# Reading the interface between a minibinder and RimM

The target was ribosome maturation factor RimM from Eubacteriales.

Target sequence: MLDLIKIAKIVSGHGLNGEVKIFPYTDDLNGFKEYKKIYVDGEELEIISQKIASKFIVLKLKGFDYIDDVKRLIDKDAFIDKAQMPSLNEGEYYIHELIAMEVYSEANEFIGTVKDVMETGANHVLVVDHDGKEALIPFVKAFIKELDLKNKKIKVKLIEGIL

Starting binder sequence: SEAEDAARARRIFERARRILRDQFGPPVEVDDDRMAREIGADPDDVEELDAFRDKAGRLVVLALTRAANGLPPRVILAVPPR

Structure prediction before any mutation:
């Protein structure tokens, strides 16, 4: 239980019966159906049910029965342990898997390594260490051409002037 | 809280701005409202926007939005279409 992964932000209460609305940091909302518990400020909270509503997920947590019960959770990040992460379909990934991946151009030139991933509320952005300097690469299909999680390699279309 | 969300988004925006400034130099002048629409943002929701020009002349746009329509503040990094 050593590796906690940030998966969502708790943005508000939902209804009168202690549900919370969360905003996922991932595009794979169906993965939330497999999670049995989350961690908020290190506290383990059991998920009783979840419902996907557009870009949000509504969670019912065990022991949170009234709107006042959830006030202390609002604005907090929700985490899961790595053991709860479901198997992914081809092409799917978890954000933490991107750290330390090697980044190559379409010409197979080594650019650098992923130092960090900025969780912007819109698209994720890779922070790539290129020869001791940082470069930003939006993590979207316009720029990410190949993602090889087995070999820890990302192939990107360069924004001219990055290098 | 909403204030904490805004502070977090501002820190992300400022970090991204520093990186882009190091890469491309100071931001260039653009029509902020038009640019916001080109990157898919409602101009009324944009708190701050900078555009940077790469060596090929293409714009790289960084925007900070305020909380709106039930969504928290966001940072957008985009290359406008063209």
């Amino acid at each position: 239980m050593l590796d906690l992964i940030k998966i969502a932000k708790i943005v508000s209460g939902h209804g009168l019966n202690g549900e919370v609305k969360i905003f996922p940091y991932t595009d794979d909302l169906n993965g939330f159906k497999e999670y049995k518990k989350i961690y908020v400020d290190g506290e383990e909270l059991e998920i009783i049910s979840q419902k996907i509503a557009s870009k949000f997920i509504v969670l019912k947590l065990k022991g949170f029965d009234y709107i006042d019960d959830v006030k202390r959770l609002i604005d907090k990040d929700a985490f899961i342990d790595k053991a709860q992460m479901p198997s992914l379909n081809e092409g799917e990934y978890y954000i933490h898997e991107l750290i330390a991946m090697e980044v190559y151009s379409e010409a197979n030139e080594f650019i650098g390594t992923v130092k960090d991933v900025m969780e912007t509320g819109a698209n994720h952005v890779l922070v790539v260490d290129h020869d001791g300097k940082e470069a930003l690469i939006p993590f979207v299909k316009a720029f990410i051409k190949e993602l090889d999680l087995k070999n820890k390699k990302i192939k990107v279309k360069l924004i001219e002037g990055i290098l | 809280s909403e204030a904490e969300d805004a502070a977090r988004a501002r820190r992300i925006f400022e970090r991204a701005r520093r990186i882009l400034r190091d890469q491309f130099g100071p931001p260039v002048e653009v029509d902020d409202d038009r640019m916001a629409r080109e990157i898919g943002a409602d101009p009324d929701d944009v708190e701050e926007l900078d555009a940077f020009r790469d060596k090929a002349g293409r714009l790289v746009v960084l925007a900070l939005t305020r909380a709106a329509n039930g969504l928290p503040p966001r940072v957008i990094l985009a290359v406008p279409p063209r």

All structures and effects on binding described here were predicted by computer, not measured.

## The first helix and its surroundings

The first variant made three changes in the binder's first helix: glutamate 4 to tyrosine, isoleucine 19 to histidine and leucine 20 to methionine. Glu4 had no lasting contact, Ile19 lay against the target's Glu134, Ala135 and Leu136, and Leu20 also met Leu136. Built from the starting design, the initial template, this variant was predicted to be by far the weaker binder. It could not be placed reliably on the target. A polar histidine may have suited the nonpolar patch poorly, but it was not tested alone.

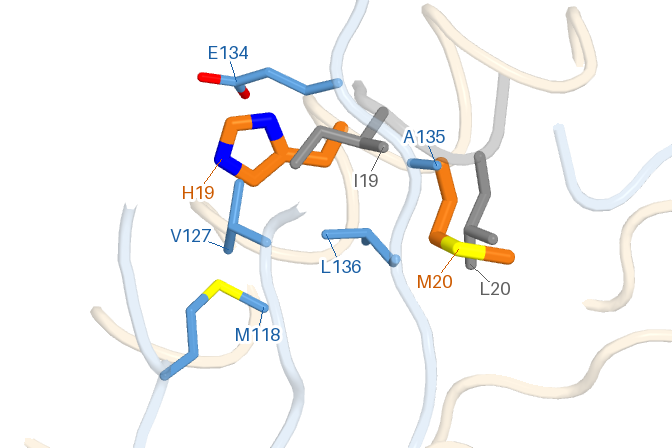
Isoleucine 19 to histidine and leucine 20 to methionine near target Glu134, Ala135 and Leu136, with old side chains gray, new ones orange and target residues blue. Dashes in these pictures mark polar contacts in a single prediction; the text goes by what most predictions agree on, which may be fewer bonds.

Next came arginine 15 to lysine, phenylalanine 24 to glycine and aspartate 54 to alanine. Arg15 had formed salt bridges with the target's Asp116 and Glu134 and rested on its Met118. Phe24 had covered target Gly161 and Ile162, and Asp54 had met target Glu160. Introduced into the template, these changes produced a large loss in predicted binding, with no dependable bound structure. Lysine's shorter reach or the missing aromatic ring could have contributed.

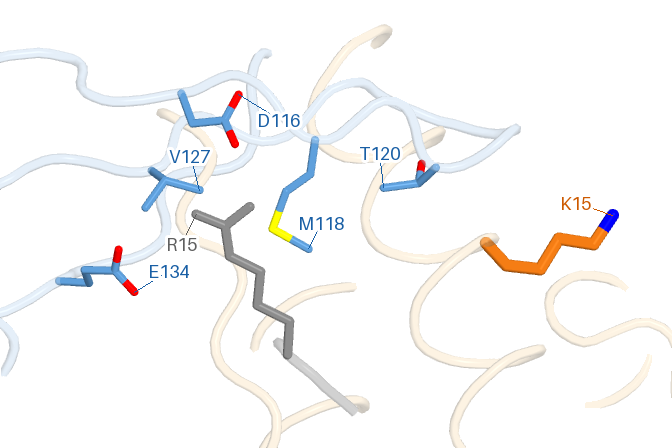
Arginine 15 to lysine, overlaid on the template's pose beside target Asp116, Met118 and Glu134.

Alanine 9 to methionine altered a first-helix residue that had no persistent contact with the target. Predicted affinity after this change improved, and the variant became the template. Met9 reached the target's loop residue Thr120, although binder Phe24 lost touch with target Gly161. The longer, flexible side chain probably covered surface that alanine's methyl group could not reach.

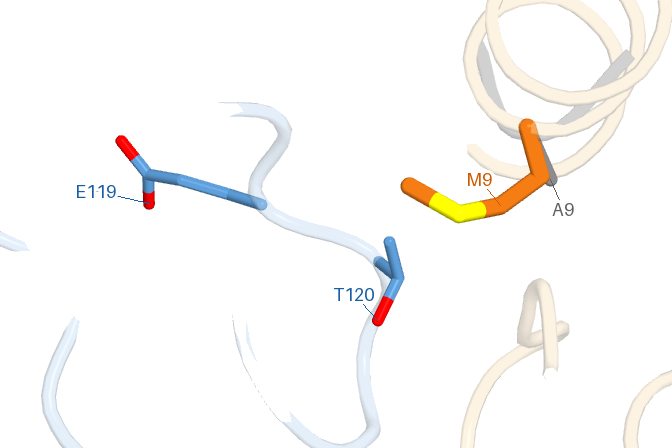
Alanine 9 to methionine beside target Glu119 and Thr120.

Leucine 20 to methionine and glutamine 23 to valine, in the helix, were combined with arginine 58 to phenylalanine in the second strand. On the target, Leu20 had touched Leu136, Gln23 had brushed Ala135, Leu136, Ile162 and Leu163, and Arg58 had leaned on Ile159. When these changes went into the binder, predicted affinity fell, so the template was kept. Met20 still met target Leu136, but Val23 only grazed target Glu134 and Phe58 found no stable partner. Making these two positions nonpolar apparently bought no useful packing.

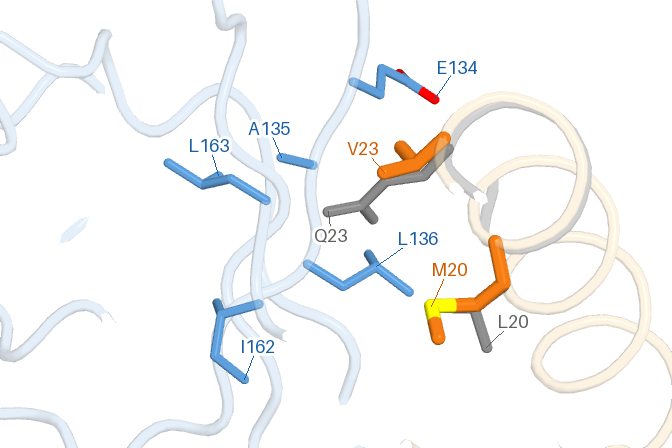
Glutamine 23 to valine and leucine 20 to methionine near target Glu134, Leu136 and Ile162.

## The strands beside the target's loops

Another variant combined leucine 20 to tyrosine, arginine 58 to alanine and, in the third strand, arginine 74 to methionine. The old residues had contacted the target's Leu136, Ile159 and Gly121, respectively. In this variant the modelled interaction was strengthened, and all three changes entered the template. Tyr20 stayed on target Leu136, and Met74 touched target Ala122 as well as Gly121. Ala58 made no lasting contact, and binder Leu77 left target Pro138. Better packing at position 20 or 74 may have outweighed those losses, but neither change was isolated.

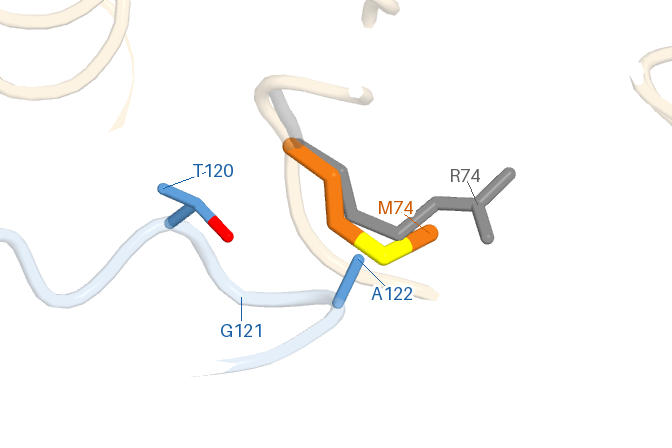
Arginine 74 to methionine beside target Thr120, Gly121 and Ala122.

Aspartate 54 to serine changed a first-strand residue that now sat against the target's Gly161. It yielded a binder expected to grip much less firmly than the template. Ser54 only skimmed target Glu160 and Gly161, and the whole binder shifted. Its Arg8 gained a hydrogen bond to the backbone of target Glu119, and its Ile76 reached target Pro138. However, Met74 left target Gly121 and Ala122, and Val75 lost its backbone-to-backbone hydrogen bond with target Thr120. In this template, the cost seemed to lie in the shift, which loosened the third strand.

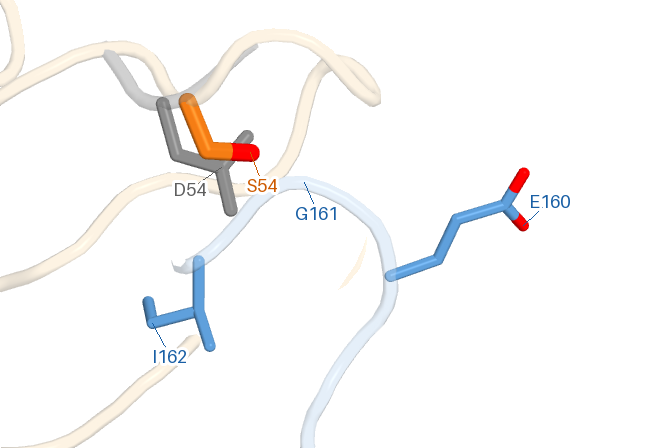
Aspartate 54 to serine beside target Glu160, Gly161 and Ile162.

Tyrosine 20 to leucine, aspartate 54 to threonine and methionine 74 to tyrosine followed. On the target, Tyr20 had touched Leu136, Asp54 had touched Gly161, and Met74 had spanned Gly121 and Ala122. Built from the template, this variant was predicted to be neither appreciably stronger nor weaker, and was not carried forward. Leu20 and Thr54 kept the same partners, while Tyr74 met target Lys55 and Gly121. Binder Ala16, Leu77 and Val79 gained contact with target Met118, Pro138 and Ile159, respectively. The changes may have been individually harmless, or their effects may have cancelled.

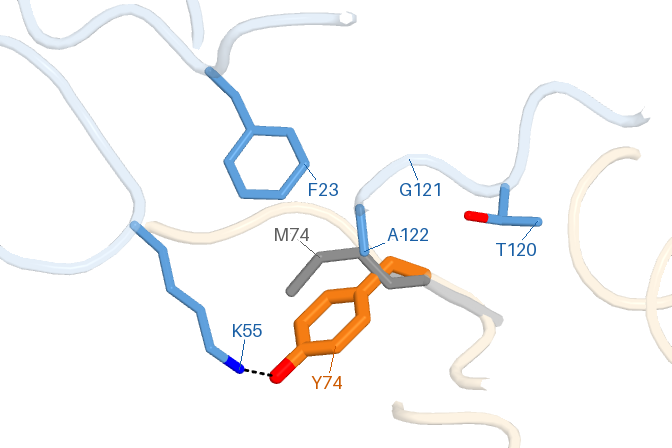
Methionine 74 to tyrosine near target Lys55, Gly121 and Ala122.

Valine 60 to alanine, in the second strand, accompanied proline 81 to lysine and arginine 82 to lysine in the binder's tail. Val60 had lightly touched target Ile162, and Pro81 had no regular partner. Arg82 had rested on target Ile159 and hydrogen-bonded to the backbone of target Glu160. Introduced into the template, the changes produced a large loss in computed binding and left the bound position uncertain. A smaller strand residue or a more flexible tail might have been responsible.

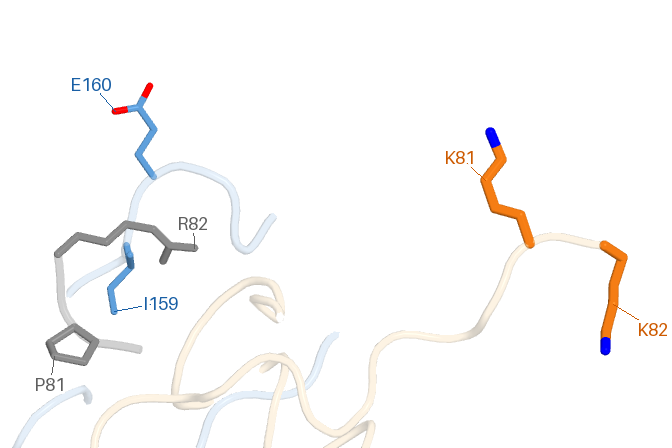
Arginine 82 to lysine and proline 81 to lysine, overlaid on the template's pose near target Ile159 and Glu160.

Aspartate 54 to serine was then combined with alanine 58 to arginine and methionine 74 to arginine. Asp54 had met target Gly161, Ala58 had no settled contact, and Met74 had lain on target Gly121 and Ala122. Predicted affinity after these changes improved, making this the new template. Ser54 and Arg74 kept their predecessors' partners, and binder Arg58 and Val79 both reached target Ile159. Binder Arg15 lost its packing against target Asp116 but kept the salt bridge. The serine that had been costly alone was now accommodated, perhaps because the restored arginines held the binder in position.

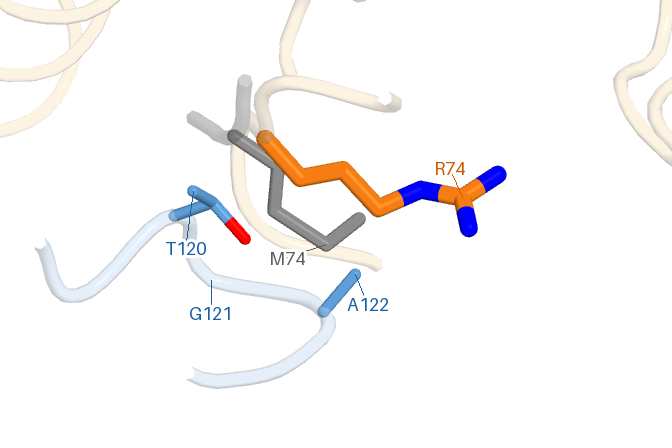
Methionine 74 to arginine beside target Thr120, Gly121 and Ala122.

## Around the target's C-terminal loop

The next changes were serine 54 to lysine and, in binder loops, lysine 55 to tyrosine and valine 79 to phenylalanine. Ser54 had sat against target Gly161, Lys55 had grazed it, and Val79 had touched target Ile159. When these went into the binder, predicted affinity fell steeply, and no trustworthy complex emerged. Every replacement was bulkier, so crowding along this target loop was a plausible cause.

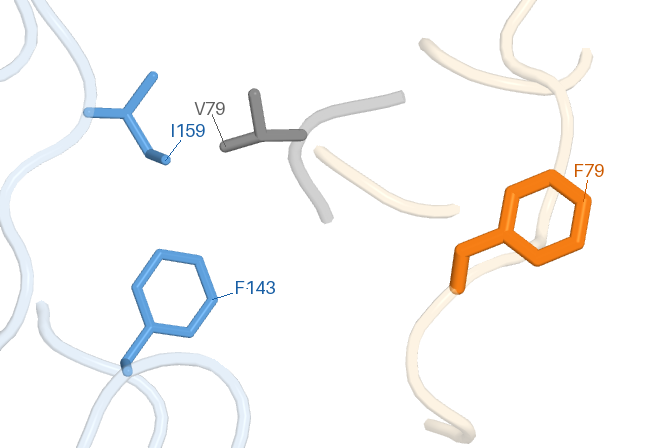
Valine 79 to phenylalanine, overlaid on the template's pose near target Phe143 and Ile159.

Glutamine 23 to arginine replaced a helix residue that hydrogen-bonded to the backbone of target Ile162. In this variant the modelled interaction was weakened. Arg23 bonded instead to the backbones of target Glu134 and Leu163 and lay against target Ala135. Binder Arg58 traded target Ile159 for a salt bridge with Glu160, binder Val79 also left Ile159, and binder Leu77 moved from target Val125 to Pro138. The new polar contacts probably failed to repay the lost nonpolar packing.

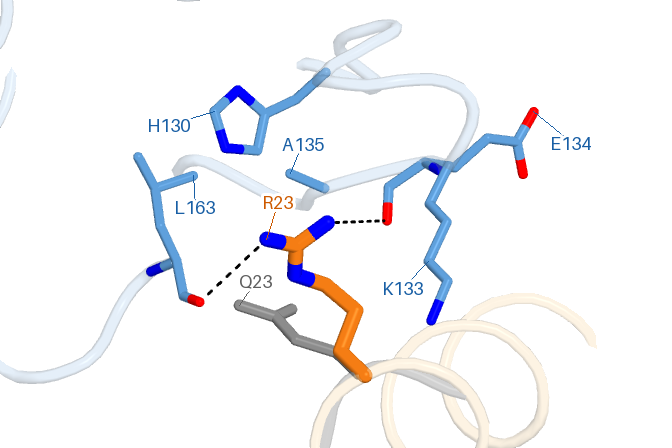
Glutamine 23 to arginine near target Glu134, Ala135 and Leu163.

## The target's strands and the Thr120 loop

Arginine 8 to lysine, proline 73 to histidine and leucine 77 to tryptophan came together. On the target, Arg8 had hydrogen-bonded to the backbone of Glu119, Pro73 had brushed Thr120 and Gly121, and Leu77 had nestled against Val125 and Leu136. The changes yielded a binder predicted to grip far less firmly than the template. Lys8 formed a salt bridge with target Glu119, His73 remained peripheral, and Trp77 added target Met118, Thr120 and Pro138 to leucine's partners. These contacts did not explain the loss, though the large ring may have strained the fit.

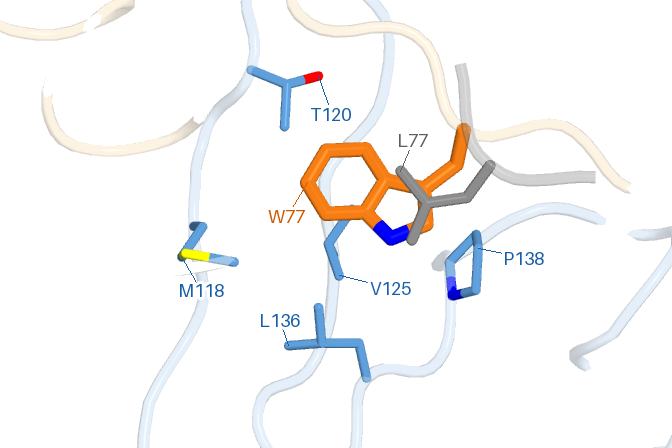
Leucine 77 to tryptophan among target Met118, Val125, Leu136 and Pro138.

Arginine 15 to glutamate was joined by lysine 55 to arginine and arginine 74 to aspartate. Arg15 had paired with the target's Asp116 and Glu134 while lying across its Met118 and Val127. Lys55 had skimmed target Gly161, and Arg74 had covered target Gly121 and Ala122. Built from the template, this variant was predicted to be much the weaker binder, and its placement was unresolved. Repulsion was a likely contributor, since Glu15 would have faced the acidic residues that had attracted arginine.

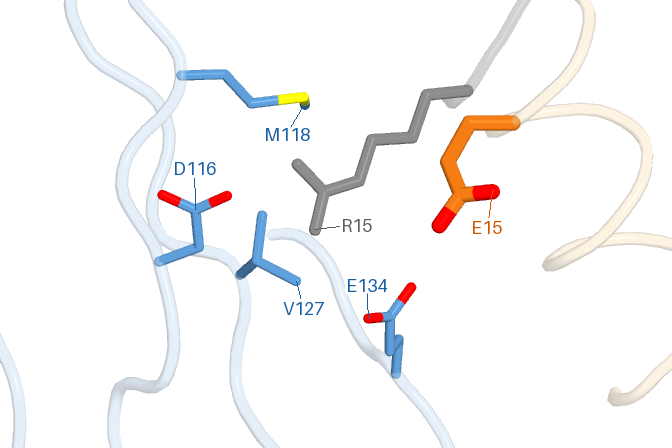
Arginine 15 to glutamate, overlaid on the template's pose near target Asp116 and Glu134.

Another variant carried arginine 74 to valine, leucine 77 to valine and arginine 82 to tryptophan. On the target, Arg74 had contacted Gly121 and Ala122, Leu77 had met Val125 and Leu136, and Arg82 had only grazed Glu160. Introduced into the template, the changes produced a large loss in predicted binding. Val74 lay against target Thr120 with a hydrogen bond between their backbones, and Trp82 covered target Phe143, Ile159 and Ile162. Yet Val77 had no lasting contact, and binder Met9, Phe24 and Ser54 lost target Thr120, Ile162 and Gly161, respectively. Valine was perhaps too short for position 77.

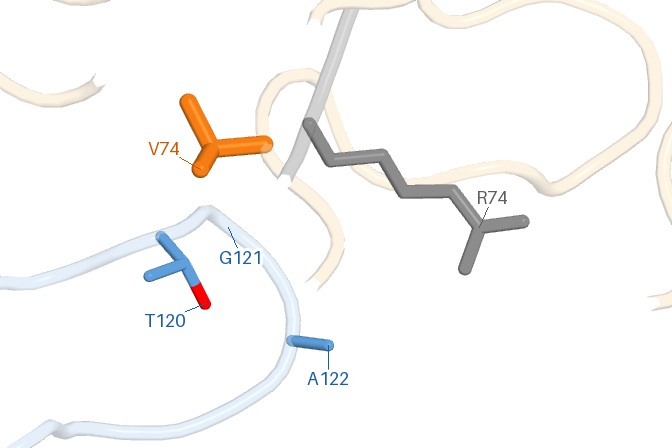
Arginine 74 to valine beside target Thr120, Gly121 and Ala122.

Isoleucine 12 to asparagine, alanine 56 to arginine and valine 75 to tyrosine were tried together. Ile12 had touched target Met118, Ala56 had met target Glu160, and Val75 had held target Thr120 through packing and backbone hydrogen bonding. The changes yielded a binder expected to grip much less firmly. The new residues kept those partners, and Asn12 and Tyr75 also bonded to the backbone of target Glu119. But the binder shifted: Arg58 left target Ile159, Arg74 left target Gly121 and Ala122, and Arg15 approached the like charge of target Lys115. That displacement probably cost more than the new bonds supplied.

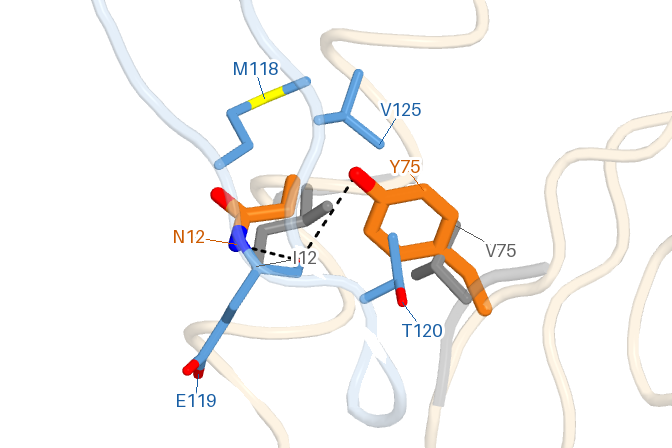
Valine 75 to tyrosine and isoleucine 12 to asparagine near target Met118, Glu119 and Thr120.

Arginine 58 to isoleucine, arginine 74 to leucine and leucine 77 to tyrosine all altered the binder's strands. On the target, Arg58 had touched Ile159, Arg74 had touched Gly121 and Ala122, and Leu77 had touched Val125 and Leu136. When these went into the binder, predicted affinity fell sharply, and no reliable bound arrangement was found. Tyrosine may have fitted position 77 poorly, though the loss of the arginines could also have mattered.

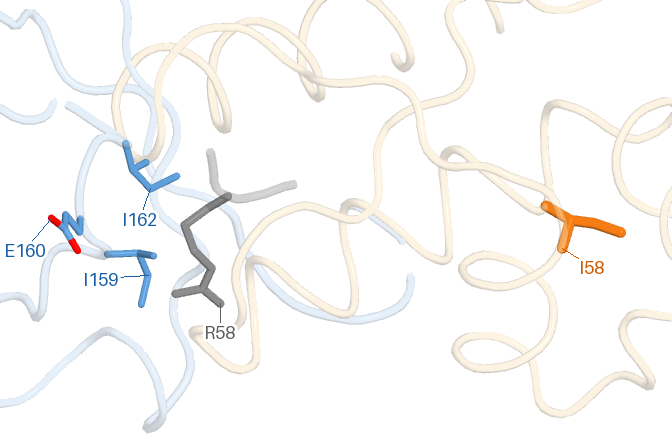
Arginine 58 to isoleucine, overlaid on the template's pose near target Ile159, Glu160 and Ile162.

## The interface as a whole

The best design was the template that differed from the start by alanine 9 to methionine, leucine 20 to tyrosine and aspartate 54 to serine. It was predicted to bind far better than the start, through a confidently modelled interface.

Final binder sequence: SEAEDAARMRRIFERARRIYRDQFGPPVEVDDDRMAREIGADPDDVEELDAFRSKAGRLVVLALTRAANGLPPRVILAVPPR

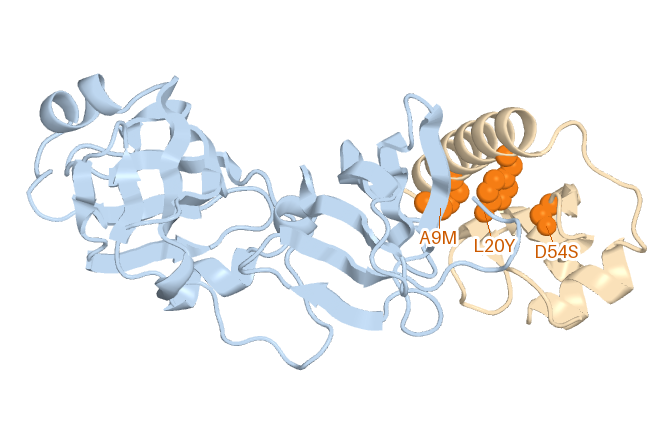
The final complex, with the target pale blue, the binder pale orange and side chains that differ from the start shown as orange spheres.

The predictions favored a binder helix that laid Ile12, Ile19 and tyrosine or leucine at position 20 over the target's Met118 and Leu136, with a positive Arg15 bridging target Asp116 and Glu134. Methionine at position 9, reaching target Thr120, was the only gain traced to a single change. Gln23 and Phe24 engaged target Ile162, with glutamine preferred to arginine.

In the binder's strands and loops, the predictions favored Val75 bonded backbone to backbone with target Thr120, a medium-sized nonpolar Leu77 on target Val125 and Leu136, and Arg58 and Val79 against target Ile159. Position 74 accepted arginine, methionine or tyrosine beside target Gly121. Position 54 took small polar residues, although serine depended on the accompanying changes.

They disfavored negative charge at binder position 15, polar replacements at 12 and 19, shorter or aromatic residues at 77, and extra bulk at 54, 55, 75 and 79. Each of these cautions came from combined changes, so none could be pinned on one position alone.